# A nanobody against an AcrR family regulator

The site on this AcrR family transcriptional regulator from Nocardioidaceae poses a problem of mixed chemistry. Its largely helical surface sets acidic side chains beside leucines, alanines and a tryptophan, so a binder must cover nonpolar patches without stranding charges. All structures and binding outcomes here are computed rather than measured.

Target sequence: MTQGDWLLDGRRREAAVRRIHRAAGELFLERGIERTTADAIARRAGCSRATFYRLVGSRAALIDALLTDGAAAVVARVEEATAGTTGAERATEAIVTAAAAIRDDPVAATWLRERGSIDDLLGGPDGVTALARTLTGASRPDSRDGEWIVRSVLSLVAMPGADPATERALVAAYVVPPLGLESAEVPRLRSGP

Starting nanobody: QVKLQESGGGLVQPGESLTLSCAVSVRLVRLLMMGWYRQAPGKQREMVASIGKNGGANYLDSVKGRFTVSRDNTKNTVKLQMNSLKPEDTAIYYCNAYDVSNGKFNVYWGQGTQVTVSS

In silico complex, binder last:
């Protein structure tokens, strides 16, 4: 096998990238993100340092890629869980599903634990709070709705409820009502206003 | 860094259709999510539609069934098909996108395109 076998380079590249991502995830869980070096990841993945840099660019770029993939998976789960829902029901499903999805992603959980402050995580009005508003349908401008949603999700990630039904009940009764959304499934097909 | 440019706005009659397009300066696969927002005169900006990296879409209740968001990773564009337009849809429409860069979540906005539905 030579470096010139370009017909297979796409599949080999993808497989190598997956190995690197898995190795990084394992090491992040073992040592934390800050203490995990590019060399350690390459060694765990079974590739050279040169191959590591060629495929992922840098440790920082790898972290960005892993966070992007993790966030996309959370978004996908939320979108699936909220399909066919509106208003308060949509927000409830979005929040409980996001919390569960983040808990299921060890890289995301580790990254969150290593944040220096909540402000760093929130990223201001255009950061994760805007994403939270989009996914829940909380569209009131000039409000702290996005921050409230993010803080609520983080609370559930850090301190899960006794079971999913309990979490859903807490979110529906206490987290979502301040957002001012309509109750789900009330028909809006009446004639006139 | 990420640049978004909307096009396709204009003046239409009620019941007509328009397609908005958003050209993106980076490959769409590098973006977490994209969407369309609108702001009518005297009103606050509101989300109209969003589409995730994996194609899942969400809509404002009042446009559901009339509007469709889609993405074309080959052309680096996101589109909003707007059917059965109403005077209430009159607004400036903005494209946005989310990414992760330098360990932070970011959102980017286009400059907007005007849609006017005659009353």
């Amino acid at each position: 096998m030579t470096q010139g076998d370009w017909l297979l380079d796409g599949r080999r590249r993808e497989a190598a990238v997956r190995r690197i991502h898995r190795a990084a995830g394992e090491l992040f869980l073992e040592r934390g993100i800050e203490r995990t070096t590019a060399d350690a990841i390459a060694r765990r993945a079974g590739c050279s340092r040169a191959t590591f840099y060629r495929l992922v660019g840098s440790r920082a770029a790898l972290i960005d890629a892993l966070l992007t993939d993790g966030a996309a998976a959370v978004v996908a789960r939320v979108e699936e869980a909220t399909a066919g829902t509106t208003g308060a029901e949509r927000a409830t499903e979005a929040i409980v599903t996001a919390a569960a999805a983040i808990r299921d992603d060890p890289v995301a959980a580790t990254w969150l634990r290593e944040r220096g402050s909540i402000d760093d995580l929130l990223g201001g009005p255009d950061g994760v709070t805007a994403l939270a508003r989009t996914l829940t349908g909380a569209s009131r401008p000039d409000s702290r709705d996005g921050e409230w949603i993010v803080r609520s999700v983080l609370s559930l990630v850090a301190m899960p409820g006794a079971d999913p039904a309990t979490e859903r009940a807490l979110v529906a009764a206490y987290v979502v009502p301040p957002l001012g959304l309509e109750s789900a499934e009330v028909p809006r097909l009446r004639s006139g206003p | 860094q990420v640049k978004l440019q909307e096009s396709g706005g204009g003046l239409v009659q009620p019941g007509e259709s328009l397609t908005l397009s958003c050209a993106v300066s980076v490959r769409l696969v590098r973006l977490l999510m994209m969407g369309w927002y609108r702001q009518a005169p005297g009103k606050q900006r509101e989300m109209v539609a969003s589409i995730g990296k994996n194609g899942g879409a969400n809509y404002l209740d009042s446009v559901k069934g009339r509007f469709t968001v889609s993405r074309d990773n080959t052309k680096n564009t996101v589109k909003l098909q707007m059917n059965s337009l109403k005077p209430e849809d009159t607004a400036i429409y903005y494209c946005n996108a989310y990414d992760v860069s330098n360990g932070k979540f970011n959102v980017y906005w286009g400059q907007g395109t005007q849609v006017t539905v005659s009353s």

Numbering is sequential along each chain and follows no antibody scheme. At the start, the binder's CDR1 lies against target Ala71, Ala72 and the Leu131 region, CDR2 reaches Asp69 and Arg90, and CDR3 spans Asp64 to Thr134. Each round mutates the parent sequence, meaning the best design so far.

## Round 1: G56R and N58H

The pair under evaluation is G56R with N58H, and the result is a looser predicted binder than the parent sequence. In CDR2, Arg56 only grazes target Ala76, Glu79 and Glu80, forming no salt bridge. His58 rests on Glu79 instead of Arg90, and binder Asp61 leaves target Thr86.

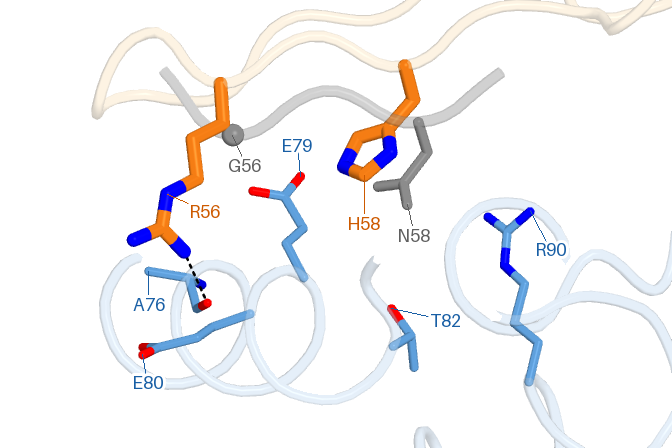
G56R and N58H near target Glu79, Glu80 and Arg90, with old side chains gray, new ones orange and target residues blue. The close-ups each come from a single predicted structure, whose polar contacts are dashed; only those that persist from model to model count as bonds in the text.

## Round 2: M33I and N58S

The binder receives M33I and N58S, and predicted binding declines. In CDR1, Met33 covers target Leu131, Thr134 and Leu135, whereas the shorter, branched isoleucine reaches only Leu131. Ser58 hydrogen-bonds to target Arg90, but binder Lys53 loses its salt bridge to Asp69. These losses may outweigh the new bond.

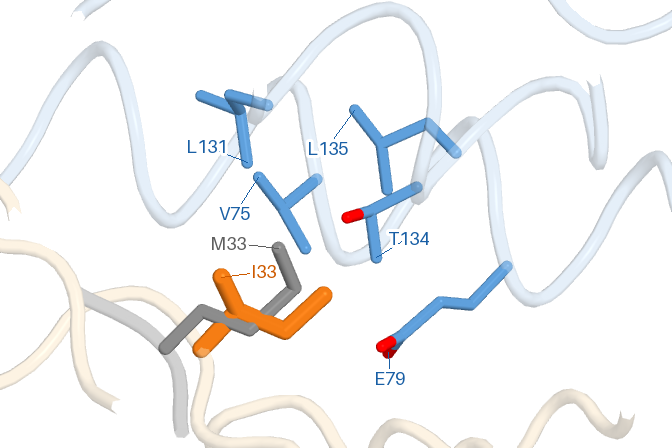
M33I beside target Leu131, Thr134 and Leu135.

## Round 3: R30N and S50A

With R30N and S50A, the modelled interface is far worse than that of the parent sequence. Binder Arg30 brushes target Thr68, while Asn30 finds no steady partner. Position 50 skims target Thr134 as either serine or alanine. Such faint contacts do not explain so large a drop.

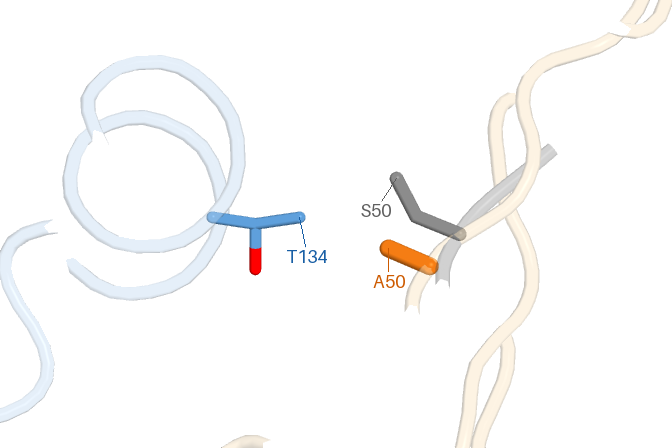
S50A next to target Thr134.

## Round 4: Y59P and S101G

Owing to Y59P and S101G, the complex is predicted to weaken. Binder position 59 loses a faint touch on target Arg90, position 101 still grazes Asp64, and framework Met47 gains contact with target Thr134. The contacts offer little explanation, though proline and glycine both alter backbone freedom.

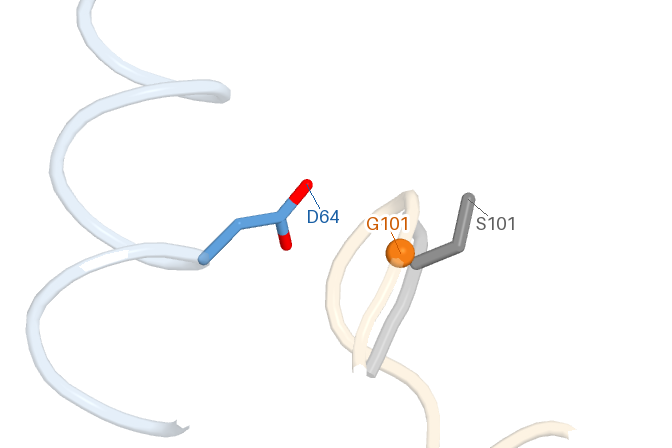
S101G next to target Asp64.

## Round 5: K53L and G103R

In the K53L, G103R variant, the binder's predicted hold is weaker. Arg103 in CDR3 keeps the backbone hydrogen bond to target Asp64, adds a salt bridge to Glu34 and packs against Ile63, Leu67 and Trp111. However, it approaches the like charge of target Arg59, and Leu53 cannot pair with Asp69 as lysine does. Electrostatic costs may outweigh the added contact.

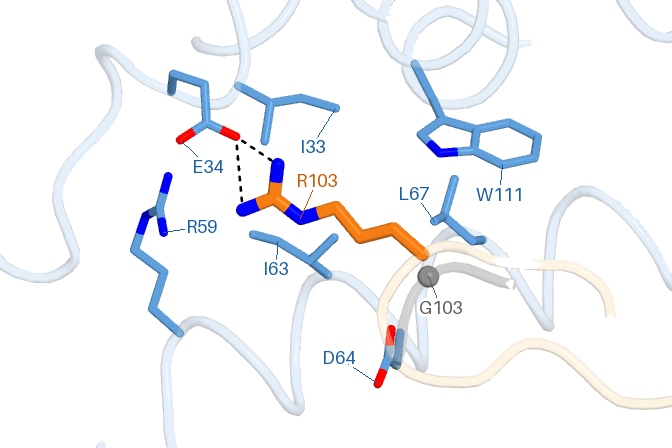
G103R among target Glu34, Arg59, Asp64 and Trp111.

## Round 6: G56Y and S101L

Next come G56Y and S101L, giving a binder expected to be looser than the parent sequence. Tyr56 lies against target Glu79 and Glu80, while Leu101, like serine, hardly meets Asp64. No lost contact explains the decline, although leucine may leave nonpolar surface exposed.

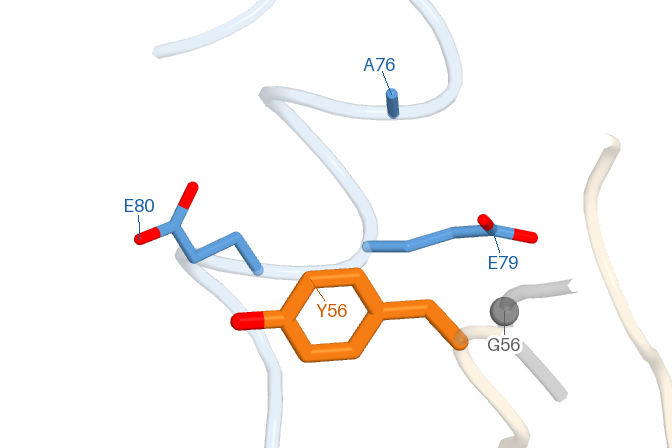
G56Y near target Ala76, Glu79 and Glu80.

## Round 7: L32F and F105H

The mutations are L32F and F105H, and predicted binding falls steeply. The variant has no reliable docked arrangement. In the parent sequence, Leu32 sits on target Ala71 and Ala72, and Phe105 on Ala71, Trp111, Gly127 and Val128. Extra bulk at the first position or polarity at the second could disturb this nonpolar patch.

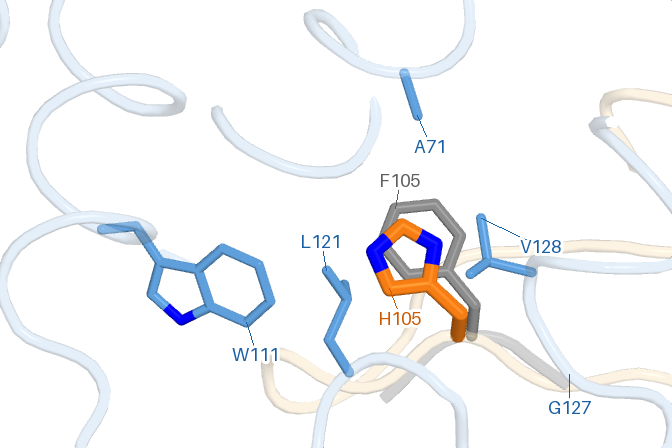
F105H with target Ala71, Trp111, Gly127 and Val128.

## Round 8: G56N and V100Y

For G56N with V100Y, the computed interface is worse. Asn56 only skims target Glu79 and Glu80, and Tyr100 keeps Leu67 while trading Asp64 for Thr68. Binder Lys53 loses both Asp69 and Ala72, and Phe105 leaves Trp111, suggesting a cost borne elsewhere in the loops.

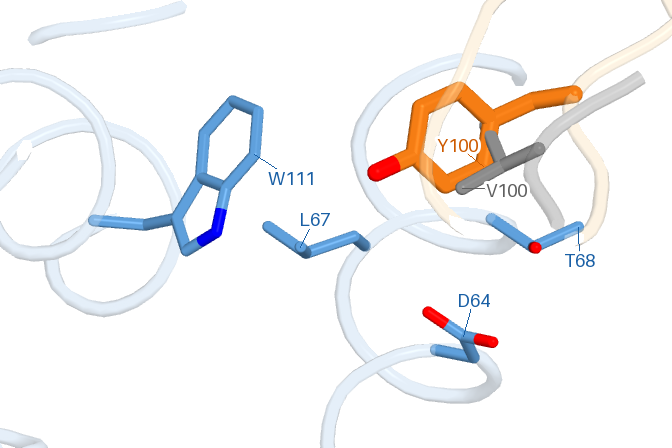
V100Y near target Asp64, Leu67 and Thr68.

## Round 9: G56P and Y98F

With G56P and Y98F, the modelled complex strengthens. Pro56 packs against target Glu79 and Glu80 and may stiffen CDR2. Phe98 stays on target Ala130 and Leu131 but gives up tyrosine's hydrogen bonds to the Ala130 backbone and Thr134, so those bonds appear dispensable here. Neither mutation is tested alone, and both enter the parent sequence.

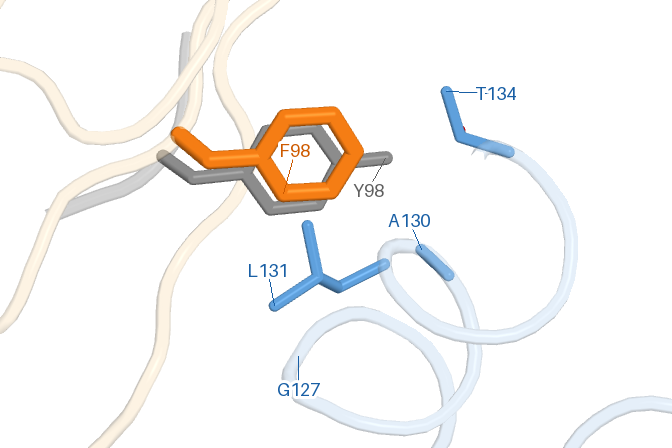
Y98F beside target Ala130, Leu131 and Thr134.

## Round 10: K53R and N54T

In the K53R, N54T variant, the predicted grip is stronger. Arg53 preserves the salt bridge to target Asp69 and the packing on Ala72, while position 54 shifts its light touch from Ala72 and Ala76 to Ala76 and Glu79. The contacts scarcely explain the gain, though arginine's broad charged group may pair better with aspartate. Both mutations are carried forward.

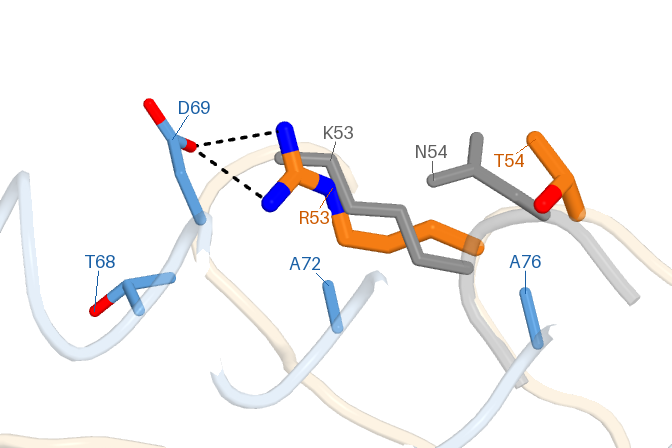
K53R and N54T near target Asp69, Ala72 and Ala76.

## Round 11: P56V and V100F

Here P56V and V100F are evaluated, and the binder is predicted to be far looser than the parent sequence. Val56 keeps target Glu79 but loses Glu80. Phe100 leaves Asp64, covers Leu67, Ala71 and Trp111, and makes a backbone hydrogen bond to Thr68. Meanwhile binder Phe105 loses Ala71 and Arg53 loses its salt bridge. Either mutation could be responsible.

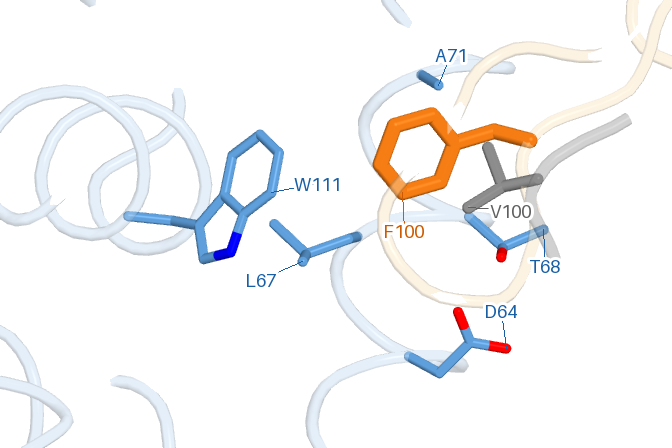
V100F among target Leu67, Thr68, Ala71 and Trp111.

## Round 12: S50G and V100A

The binder takes S50G and V100A, and expected binding drops sharply. Gly50 grazes target Glu79 instead of Thr134. Ala100 retains Leu67 and gains a backbone hydrogen bond to Thr68, but no longer packs on Asp64. Trimming both side chains may leave the interface underfilled.

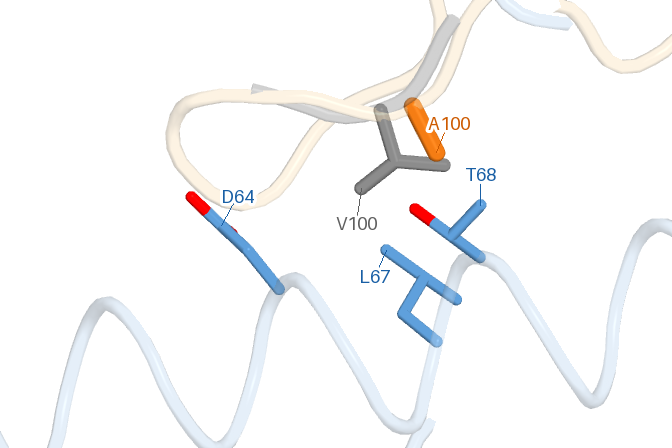
V100A near target Asp64, Leu67 and Thr68.

## Round 13: G52S and P56L

With G52S and P56L, the predicted interface is much poorer. Binder position 52 hydrogen-bonds to target Glu79 before and after, while Leu56 loses Glu80. As in round 11, replacing proline accompanies a large decline, which suggests that its ring helps shape CDR2.

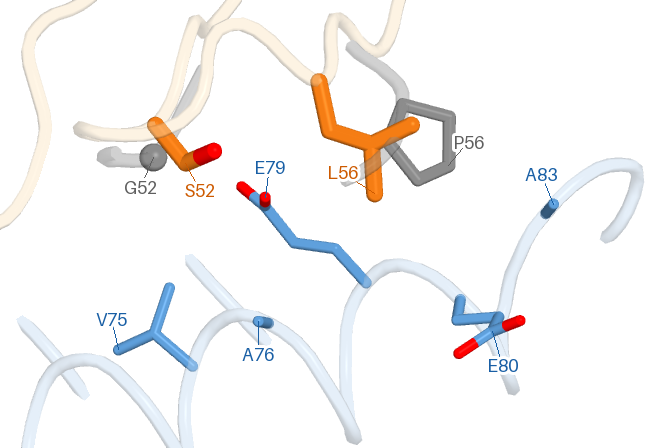
G52S and P56L near target Glu79 and Glu80.

## Round 14: F105Y and V107F

Owing to F105Y and V107F, the computed complex weakens greatly. No dependable binding geometry emerges. The parent's Phe105 occupies a nonpolar patch, now including target Leu131, that may not tolerate a hydroxyl. Alternatively, a ring may be too large where binder Val107 meets target Asp126 and Ala130.

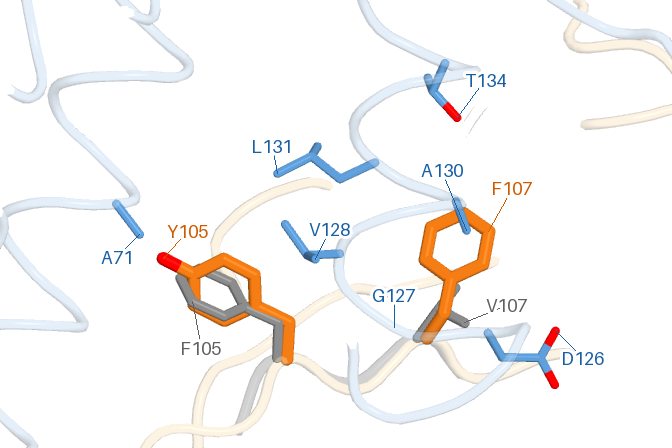
F105Y and V107F with target Ala71, Asp126, Val128 and Leu131.

## Round 15: L32Q and N58V

In the L32Q, N58V variant, the modelled hold is far weaker. Gln32 keeps target Thr68 but leaves Ala71 and Ala72, whose methyl groups are poor partners for an amide. Val58 loses Arg90. The nanobody shifts, gaining framework contacts while Met33 loses target Leu131 and Thr134, and Tyr37 loses its hydrogen bond to Thr134.

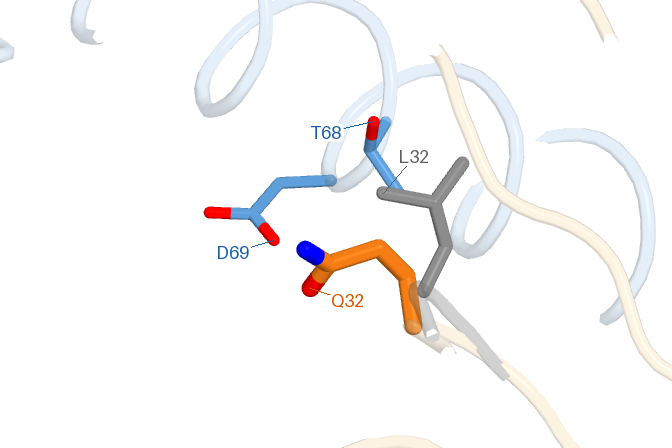
L32Q near target Thr68 and Asp69, with the old binder laid onto the new pose.

## Round 16: L32F and F98S

Combining L32F with F98S yields a much looser predicted binder. Phe32 keeps target Ala71 and reaches Leu131, but leaves Thr68 and Ala72. Ser98 makes no lasting contact, vacating Ala130 and Leu131. The binder repositions and loses hydrogen bonds from Tyr37 and Gly52, suggesting that at least one original side chain helps seat it.

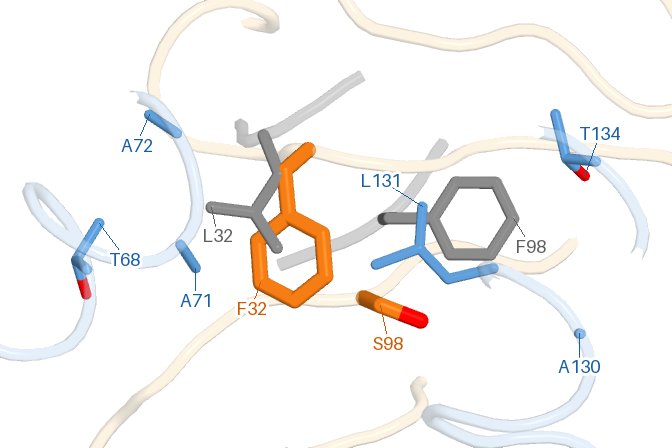
L32F and F98S near target Ala71, Ala72, Ala130 and Leu131.

## Round 17: M33D and F105K

The mutations M33D and F105K are made, and predicted binding declines severely. The model cannot place this variant with confidence. Both mutations put charge where nonpolar side chains meet target Leu131 and its neighbors, and shedding water from those charges is probably costly.

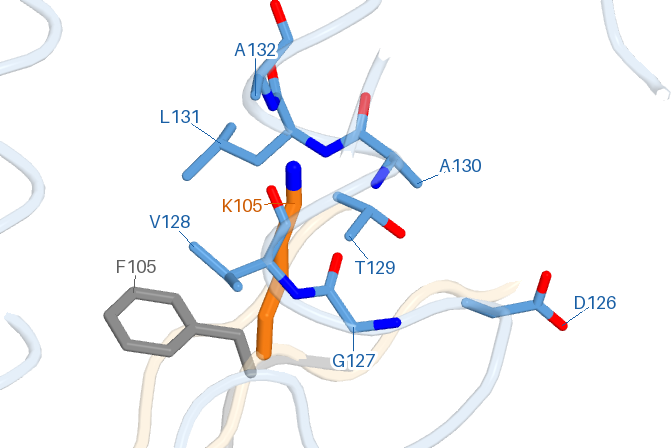
F105K near target Gly127, Val128 and Leu131, with the variant laid onto the earlier design's pose.

## Round 18: G52A and V100F

For G52A with V100F, the predicted interface is better than that of the parent sequence. Ala52 exchanges a backbone hydrogen bond to target Glu79 for packing on Val75, Ala76 and Glu79. Binder Ser50 now bonds to Glu79, and Met33 moves from Leu131 toward Val75 and Glu79.

Phe100 keeps target Asp64 and Leu67, takes over Trp111 from binder Phe105, and adds a backbone hydrogen bond to Thr68. Unlike in round 11, Pro56 and the Arg53 salt bridge remain, so the outcome with V100F evidently depends on its partner mutation. Both mutations are kept.

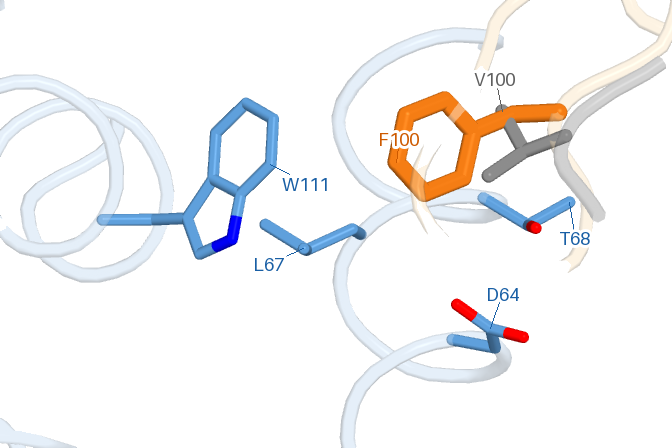
V100F among target Asp64, Leu67, Thr68 and Trp111.

## The resulting design

The best design comes from round 18 and carries G52A, K53R, N54T, G56P, Y98F and V100F. Its interface is confidently modelled, and its predicted binding is far better than at the start.

Final sequence: QVKLQESGGGLVQPGESLTLSCAVSVRLVRLLMMGWYRQAPGKQREMVASIARTGPANYLDSVKGRFTVSRDNTKNTVKLQMNSLKPEDTAIYYCNAFDFSNGKFNVYWGQGTQVTVSS

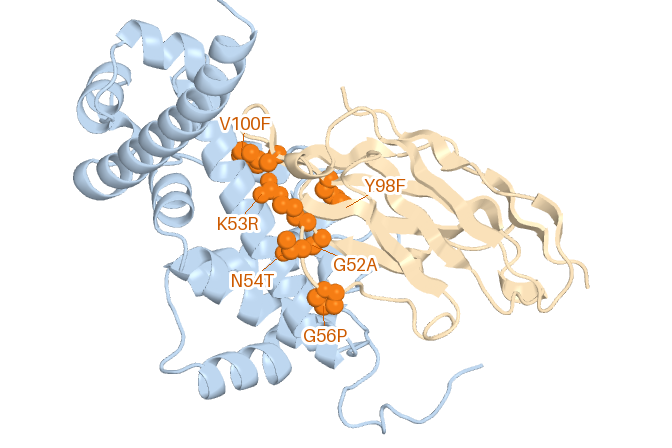
The final complex, with the target pale blue, the binder pale orange and side chains that differ from the start as orange spheres.

## What this target wants

Because mutations arrive in pairs, preferences at single positions are inferences. The predictions favor a nonpolar center: binder Leu32 on target Ala71 and Ala72, Met33 reaching Val75 and Leu135, Phe98 on Ala130 and Leu131, and Phe105 between Ala71 and Val128. Phe100 suits Leu67 and Trp111 when accompanied by Ala52 and Pro56.

In CDR2, they favor small Ala52 against target Val75 and Ala76, positive Arg53 opposite Asp69, and rigid Pro56 by Glu80. Binder Ser50 and Asn58 supply hydrogen bonds to Glu79. Elsewhere, Tyr37 bonds to target Thr134, and the backbone of Asn102 and Gly103 holds Asp64.

The predictions disfavor polar or charged replacements at binder positions 32, 33, 98 and 105, extra bulk at 32, replacing Pro56, and changes that break the salt bridge to target Asp69. Added contacts alone are a poor guide, since several variants gain them while their predicted binding falls.